Scientist: Which surface does the binder cover? The target is a putative beta-lactamase-inhibitor-like PepSY-like domain-containing protein from Sodaliphilus pleomorphus.

Target sequence: MALLGVLAYQTPAIAGNDKPITVRELPARAKQVVNTHFRGKNVAVVTVERQFVGKSYDVVFASGEKLEFDRNGNWTEIDCKKSRVPAALVPSAIKNYVRKNYSGATIVQIEKARSGYEVQLSTGLELTFNKNFKVIDIDT

Starting minibinder, our first template: MSGRERRRRLRKLRRLEKIEERYRGRIERFARSVRETGSEELAAMYERLMRYIAKMIAGADEAGLKKIRKFKDQVELFLDEVEALQ

In silico complex, binder last:
């Protein structure tokens, strides 16, 4: 409510936008994810973007899937749209929770943050896990 | 505005309030350090952080929850770096 009252600043926007790069220019760990778990999919574009701190890399496949990586090549988002996120990329605790509590659903998107994970199921349900893999929010 | 949009907006506001509460003390200590040291470098970093926060607040209605989560991580990383300099 009073968030706007805390700050009274402004300054010109940054001209930060994604810059196209080649797959070869991805960090090694990111290339490994693409080559191992998205084998056979055609990459449509790879970009790098400066963040407020560090940078991020995006990989978009022709079929529409999107991967995001931090500056070290660790994935921070895997968005497979309507397809299943490759099981090897999902923490076992999250896979087990979904299998036990939402049988028949698949994981179609996962985000990793410093505070935990956000997971979207094929049913449209969104689960928030903390760092200890406890569900702290469920959103329909 | 639809009921779904209203619910999403309330969730976003709650998240931004939690972020402000979580980092307020660290940001206040940073501001004090800038004043006490007179460092131009720290002052520039503080202005950069304030611009980043102001940008998120100005665009909050358009921002998705994913962007707000990234914002939180970026503020935390930035403060970690500032505190490591001191």
């Amino acid at each position: 409510m009073a968030l706007l009252g805390v700050l009274a600043y402004q300054t010109p926007a940054i001209a930060g936008n994604d810059k196209p790069i080649t797959v070869r220019e991805l960090p090694a760990r990111a290339k490994q994810v693409v080559n191992t778990h998205f084998r056979g999919k055609n990459v449509a574009v790879v970009t790098v973007e400066r963040q407020f701190v560090g940078k991020s890399y995006d990989v978009v496949f022709a079929s529409g899937e999107k991967l995001e990586f931090d500056r070290n090549g660790n994935w921070t988002e895997i968005d497979c749209k309507k397809s299943r996120v490759p099981a090897a990329l999902v923490p076992s605790a999250i896979k087990n929770y979904v299998r036990k509590n939402y049988s028949g659903a698949t994981i179609v998107q996962i985000e990793k943050a410093r505070s935990g994970y956000e997971v979207q199921l094929s049913t449209g349900l969104e689960l928030t896990f903390n760092k200890n893999f406890k569900v702290i929010d469920i959103d329909t | 505005m639809s009921g779904r949009e209203r619910r999403r907006r309330l969730r976003k506001l709650r998240r931004l309030e939690k972020i402000e509460e979580r980092y307020r003390g660290r940001i206040e200590r940073f501001a004090r350090s800038v004043r006490e040291t007179g460092s131009e470098e720290l002052a520039a970093m503080y202005e950069r952080l304030m611009r980043y926060i102001a940008k998120m607040i100005a665009g909050a209605d358009e921002a998705g929850l994913k962007k707000i989560r990234k914002f939180k991580d970026q503020v935390e990383l930035f403060l970690d770096e500032v505190e490591a300099l001191q």

Colleague: It covers the target's acidic strands, including E68, E77, E111, E118, D137 and D139, loops carrying F52, V53 and R114, and a hydrophobic helical stretch with L4 and L7. The binder has three helices. All structures here are computed, so every effect on binding is a prediction rather than a measurement.

Scientist: True or false: mutating the binder with I57M and D73F changes predicted binding very little.

Colleague: False; it deteriorates. In helix 2, M57 loses the contact with target L4. In helix 3, F73 trades a hydrogen bond to the target's R114 backbone for contacts with E111, A113 and E118. The pose also shifts, and neither mutation can be blamed alone.

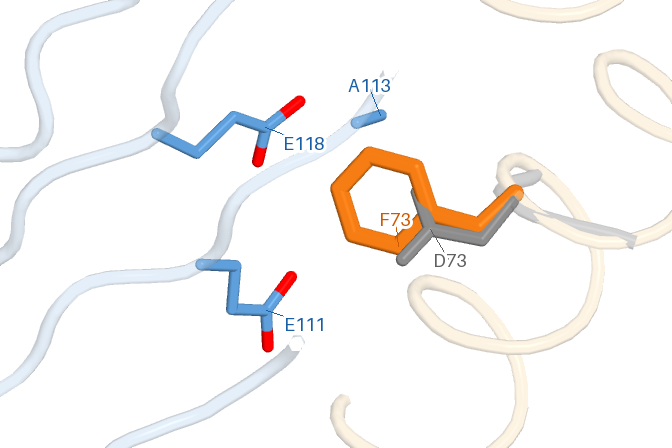
D73F near target E111, A113 and E118, with the old binder laid onto the new pose; old side chains are gray, new ones orange and target residues blue. Each close-up shows one of several predicted models, with close polar atoms joined by dashes; the text counts only contacts that most of the models share.

Scientist: Is the Q74A, E81A variant predicted to be a stronger binder than the template, or a weaker one?

Colleague: Much weaker, with no reliable placement on the target. In the template's helix 3, Q74 hydrogen-bonds to the backbone of target F52 and V53, while E81 only grazes V53. Alanine's side chain cannot hydrogen-bond, so losing Q74 is the likelier cause.

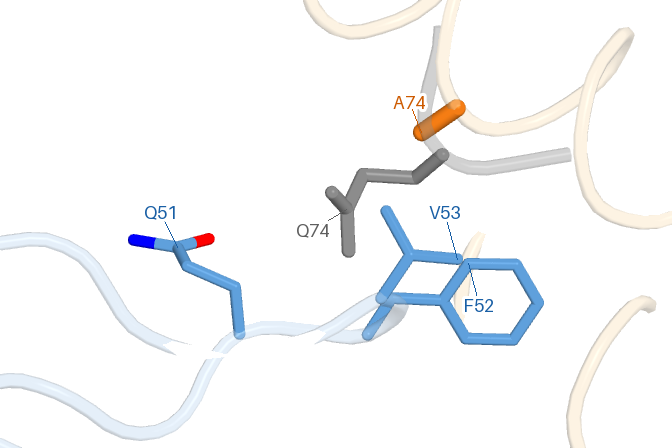
Q74A beside target Q51, F52 and V53.

Scientist: Do R15E and D73E give better predicted affinity?

Colleague: No, poorer. In helix 1, position 15 loses its faint contact with target E118 and T128. E73 keeps the backbone bond to target R114 and reaches A113, but binder L77 loses touch with R114. Added negative charge near acidic strands, or the longer side chain at 73, could be responsible.

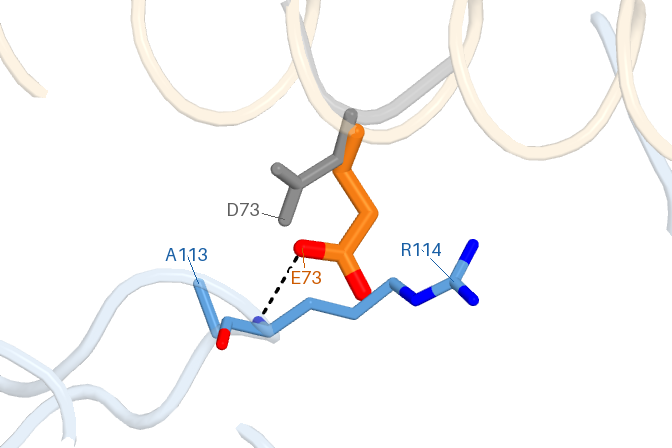
D73E beside target A113 and R114.

Scientist: Is L49I with D73E predicted to be better, worse or the same?

Colleague: Worse. In helix 2, I49 still rests against target F52, but the pose shifts and binder L77 again leaves target R114. Since D73E appears in both this round and the previous one, its extra length may disturb that packing.

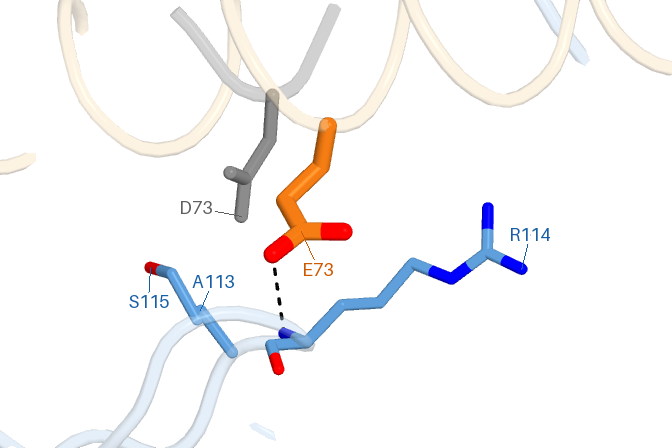
D73E beside target A113, R114 and S115.

Scientist: Would E17D and K70E be a step backward?

Colleague: Yes, predicted binding worsens. K70 in helix 3 forms a salt bridge with target E68, and glutamate puts like charges together instead. That repulsion seems more important than helix 1 losing the marginal contact between E17 and target L3.

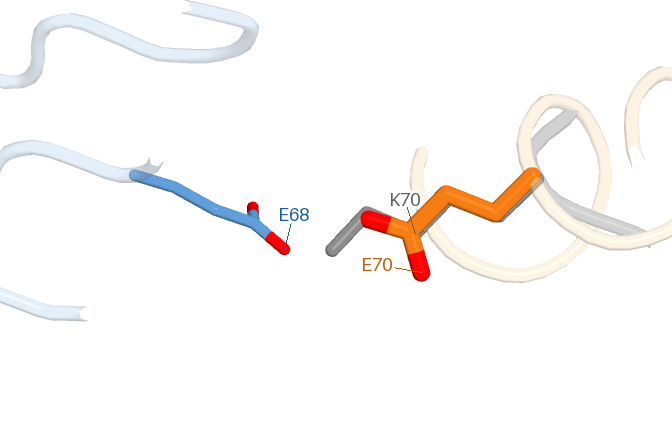
K70E beside target E68.

Scientist: True or false: E62K changes predicted binding very little.

Colleague: True. This helix 2 position has no lasting target contact with either charge. Elsewhere, binder R8 gains salt bridges to target E126 and D139, and binder R51 leaves target T11, with no clear net effect.

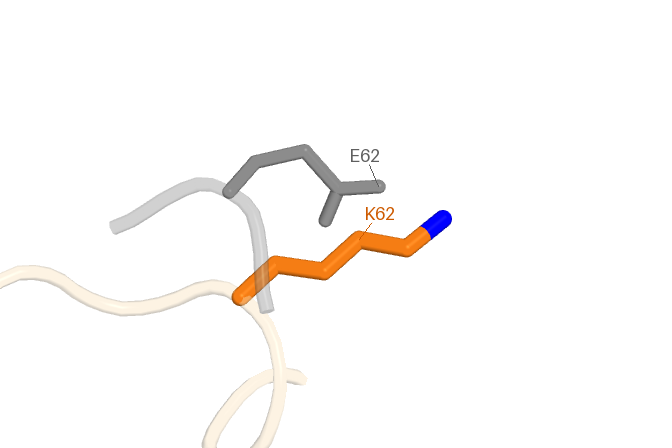
E62K, with no target residue close enough to draw.

Scientist: Do R48F and M50Y make a stronger predicted binder or a weaker one?

Colleague: A far weaker one, without a dependable pose. In the template's helix 2, R48 lies against target F52 and hydrogen-bonds to its backbone, while M50 touches target L7 and Y9. Phenylalanine cannot make that bond, and tyrosine may fit poorly; either could matter.

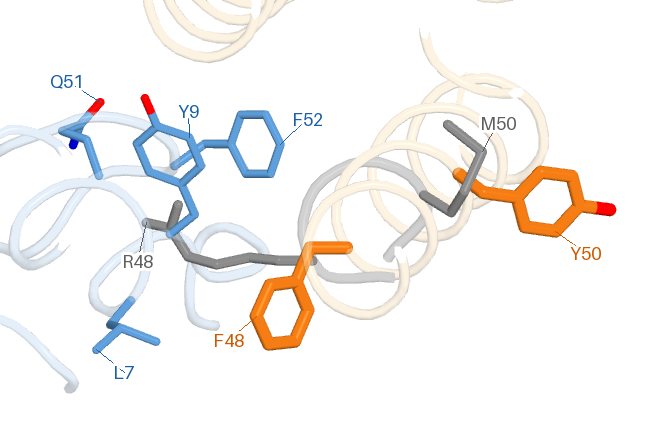
R48F and M50Y near target L7, Y9, Q51 and F52.

Scientist: Do Y52F and D73W improve predicted affinity?

Colleague: No, it is about equal. In helix 2, the binder's new phenylalanine keeps the contact with target F52, suggesting the hydroxyl is dispensable. W73 gives up target R114 but hydrogen-bonds to E111 and touches A113 and E118, perhaps compensating. The pose shifts, and binder R15 replaces R11 in pairing with target D139.

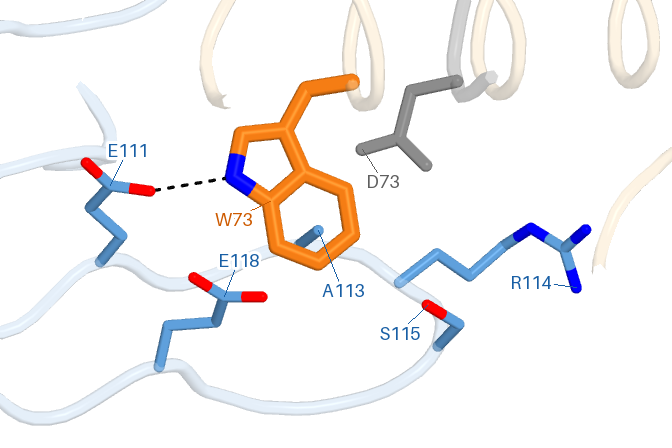
D73W among target E111, A113, R114, S115 and E118.

Scientist: How does R15M compare in the predictions: better, worse or the same?

Colleague: Better, and it becomes the template. R15 only brushes target E118 and T128, and methionine makes no stable contact. Salt bridges appear from binder R8 to target E126 and binder E81 to target R71. The gain may be indirect, but such bridges also appear in variants that do not improve, so the contacts leave it unexplained.

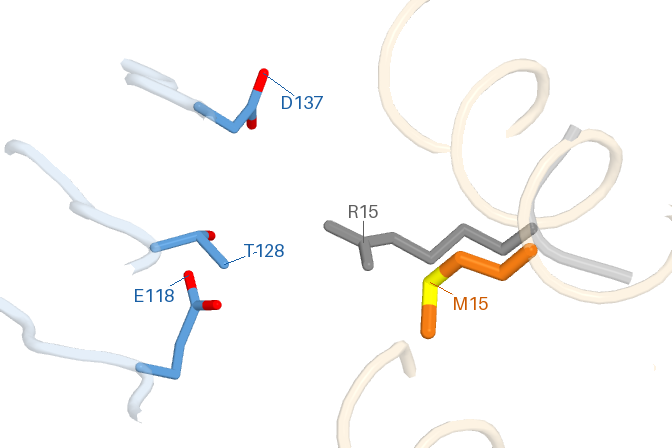
R15M near target E118, T128 and D137.

Scientist: Would R4L be a step backward from this template?

Colleague: No, the prediction is more like standing still. In helix 1, R4 skims target E126 and T140, and leucine skims only T140. Binder R8 loses its bridge to target E126 without apparent cost. We keep R4.

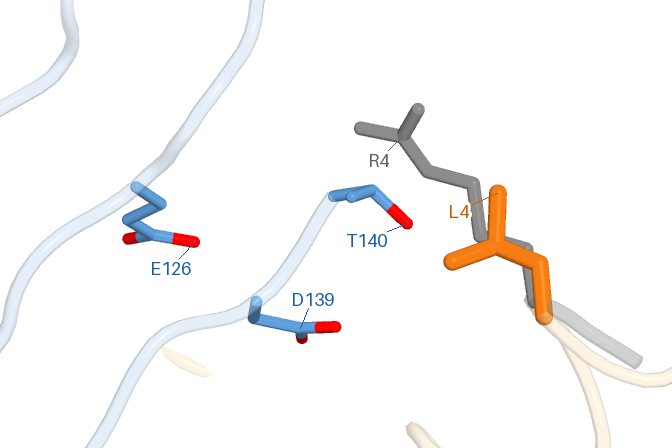
R4L near target E126, D139 and T140.

Scientist: True or false: I57A with Q74F leaves predicted binding much as it is.

Colleague: False; it deteriorates sharply, and no credible pose emerges. Alanine shrinks the side chain that meets target L4 and L7, while phenylalanine cannot reproduce Q74's bonds to the target's F52 and V53 backbone. Both Q74 replacements fare badly, though neither comes alone.

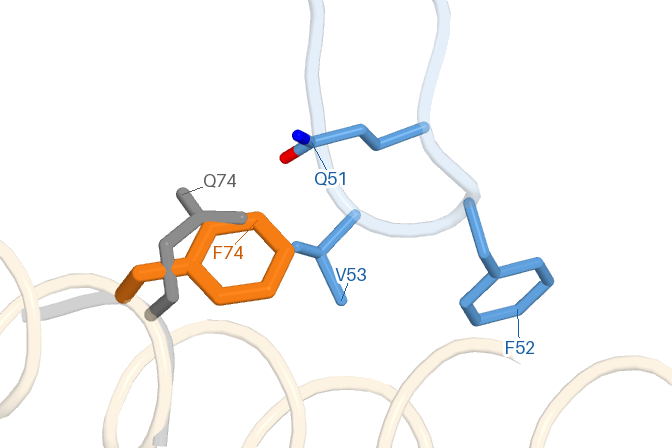
Q74F beside target Q51, F52 and V53.

Scientist: Is the E20M, R69K variant predicted to bind more strongly or more weakly?

Colleague: More weakly. In helix 3, R69 bridges target E111 and E118, whereas lysine holds only E118. Arginine's broad charged group probably spans these acids better. However, position 20 in helix 1 also loses its contact with target L3.

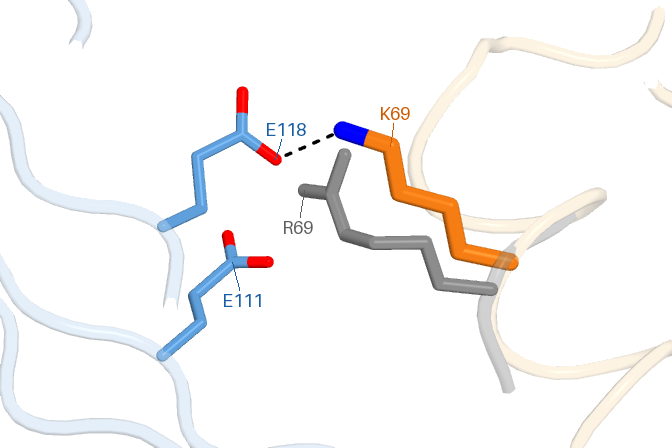
R69K beside target E111 and E118.

Scientist: Does R7L give better predicted affinity?

Colleague: No, poorer. R7 in helix 1 forms a salt bridge with target D139 and a hydrogen bond with T140, and leucine does neither. Binder R8 and R11 also lose bridges, to target E126 and E118 respectively. This lone mutation suggests the acidic patch favors a positive charge here.

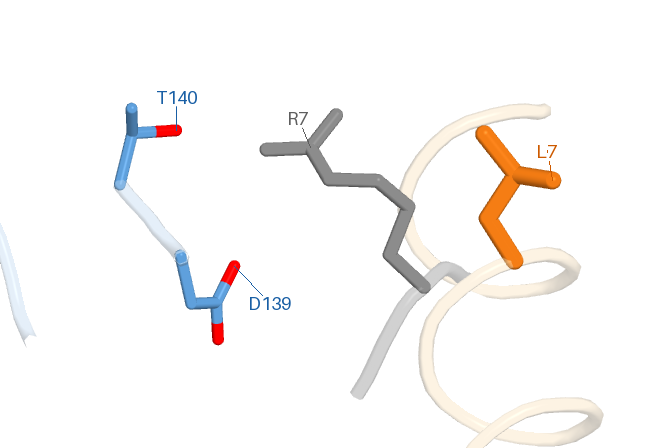
R7L near target D139 and T140.

Scientist: Is R22K predicted to be better, worse or the same?

Colleague: The same. This helix 1 swap preserves the charge, and neither side chain engages the target consistently. Binder R51 picks up a contact with target Y9, without evident benefit.

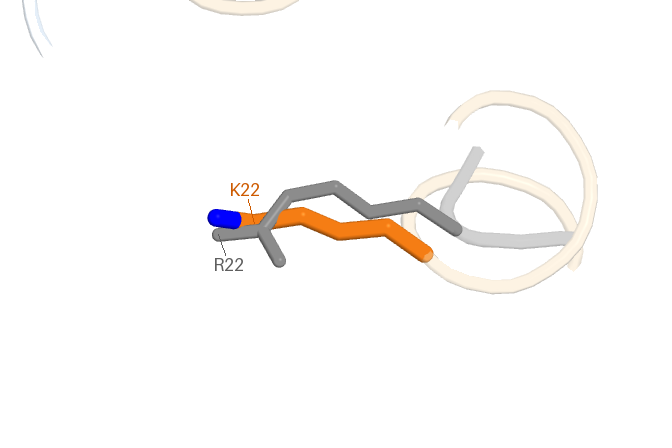
R22K, with no target residue within drawing range.

Scientist: Would L16Q and Y52L set the binder back?

Colleague: Yes, predicted binding worsens greatly, and the placement becomes uncertain. In the template, helix 1's L16 hardly reaches target L3, but binder Y52 sits against target F52. Losing that aromatic ring is a plausible cause, although a polar residue at 16 might also unsettle the binder.

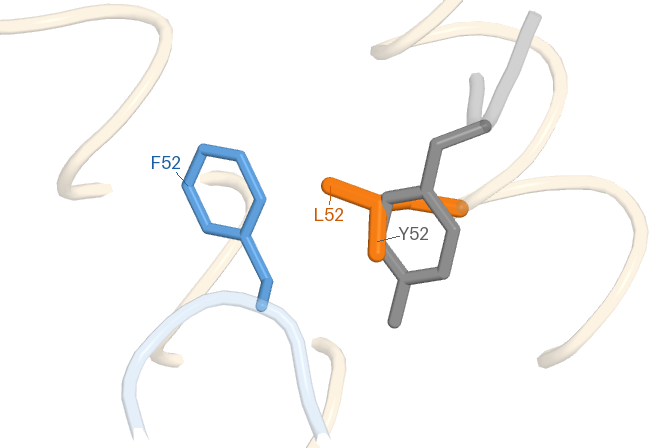
Y52L beside target F52.

Scientist: True or false: M56V with I57L makes little difference to predicted binding.

Colleague: False; it improves, and this becomes the template. Both sit in helix 2. Position 56 has no persistent target contact before or after, and L57 keeps target L4 while losing L7. A better hydrophobic fit is possible, but the contacts don't explain the gain or show which mutation supplies it.

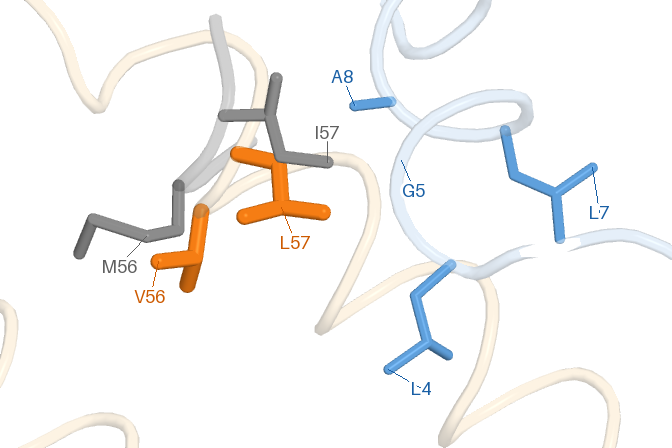
I57L and M56V near target L4, G5, L7 and A8.

Scientist: Do L10E and L65H make the predicted binding stronger or weaker?

Colleague: Far weaker. Neither position, in helices 1 and 3, holds onto the target before or after, yet binder R4 and R8 lose their bridges to target E126. Replacing leucines with polar residues may disrupt the binder's own packing, though that is only an inference.

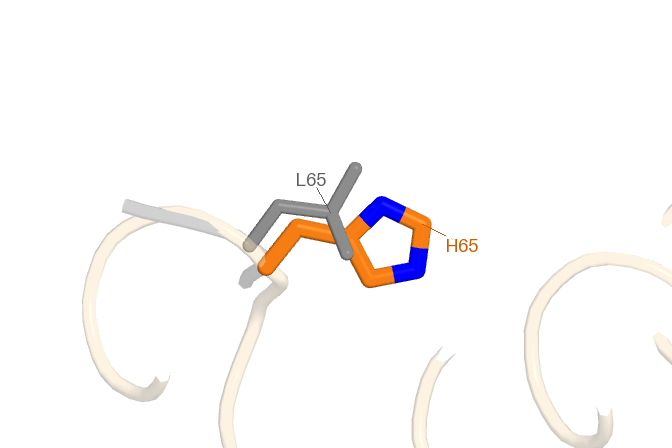
L65H, with no target residue near enough to show.

Scientist: Does Y52R raise predicted affinity?

Colleague: No, it is far poorer, with no trustworthy pose. This mutation alone removes the binder's aromatic ring from against target F52. Together with the phenylalanine and leucine variants, it suggests that a ring matters at this position.

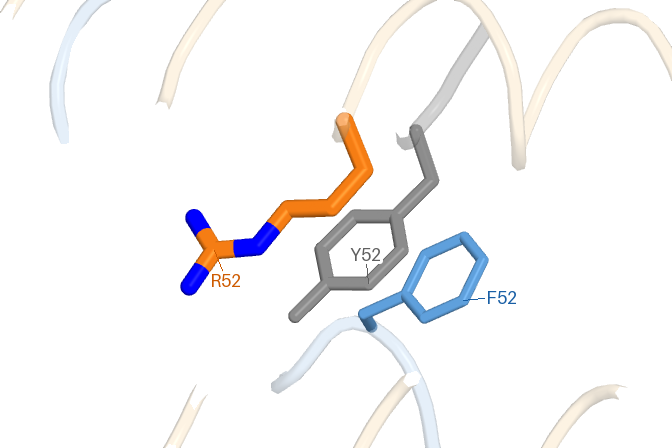
Y52R beside target F52.

Scientist: On the current template, is E62K predicted to be better, worse or the same?

Colleague: The same. Position 62 again stays clear of the target. Bridges from binder R11 to target D139 and binder E81 to target R71 disappear without a clear penalty. The template keeps E62.

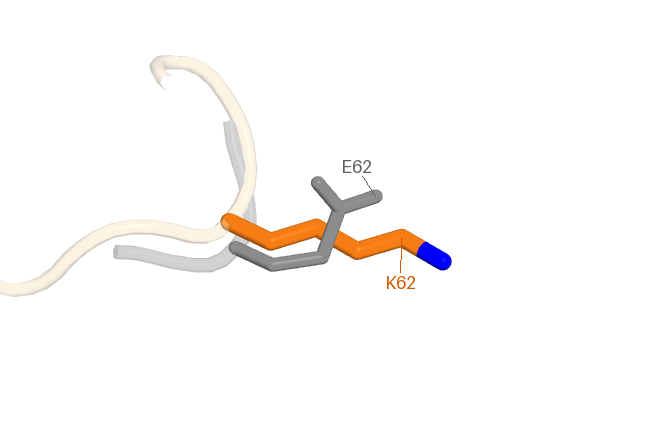
E62K, with no target residue in drawing range.

Scientist: Which design comes out best overall?

Colleague: The one carrying R15M, M56V and I57L. Its predicted binding is far better than the starting design's, and its modelled interface is confident.

Final sequence: MSGRERRRRLRKLRMLEKIEERYRGRIERFARSVRETGSEELAAMYERLMRYIAKVLAGADEAGLKKIRKFKDQVELFLDEVEALQ

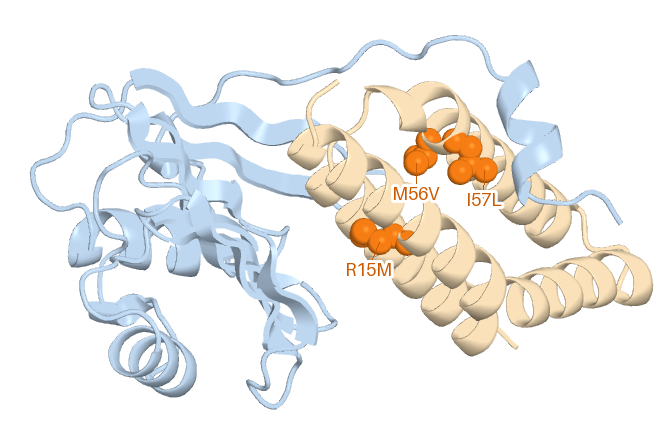
The whole final complex, with the target pale blue, the binder pale orange and side chains that differ from the start as orange spheres.

Scientist: So what does this target want from a binder?

Colleague: The predictions favor surrounding the target's F52 and V53 loop with an aromatic ring at binder position 52, hydrophobic L49, L77 and F78, and backbone hydrogen bonds from R48 and Q74. Binder L57 offers a hydrophobic partner to target L4.

They also favor positive charges facing the target's acids: binder R7, R8 and R11 toward E126, D137 and D139, K66 and K70 toward E68, and R69 between E111 and E118. Target R114 is met by binder D73, E76 and D80. Position 15 does better with methionine than arginine, so acidic surroundings do not always call for more positive charge.

They argue against removing the ring at binder position 52 or the arginine at 7. Less certainly, since these mutations come in pairs, they discourage replacing Q74 or R48, shortening R69, placing glutamate at 70 or 73, and making L10 and L65 polar.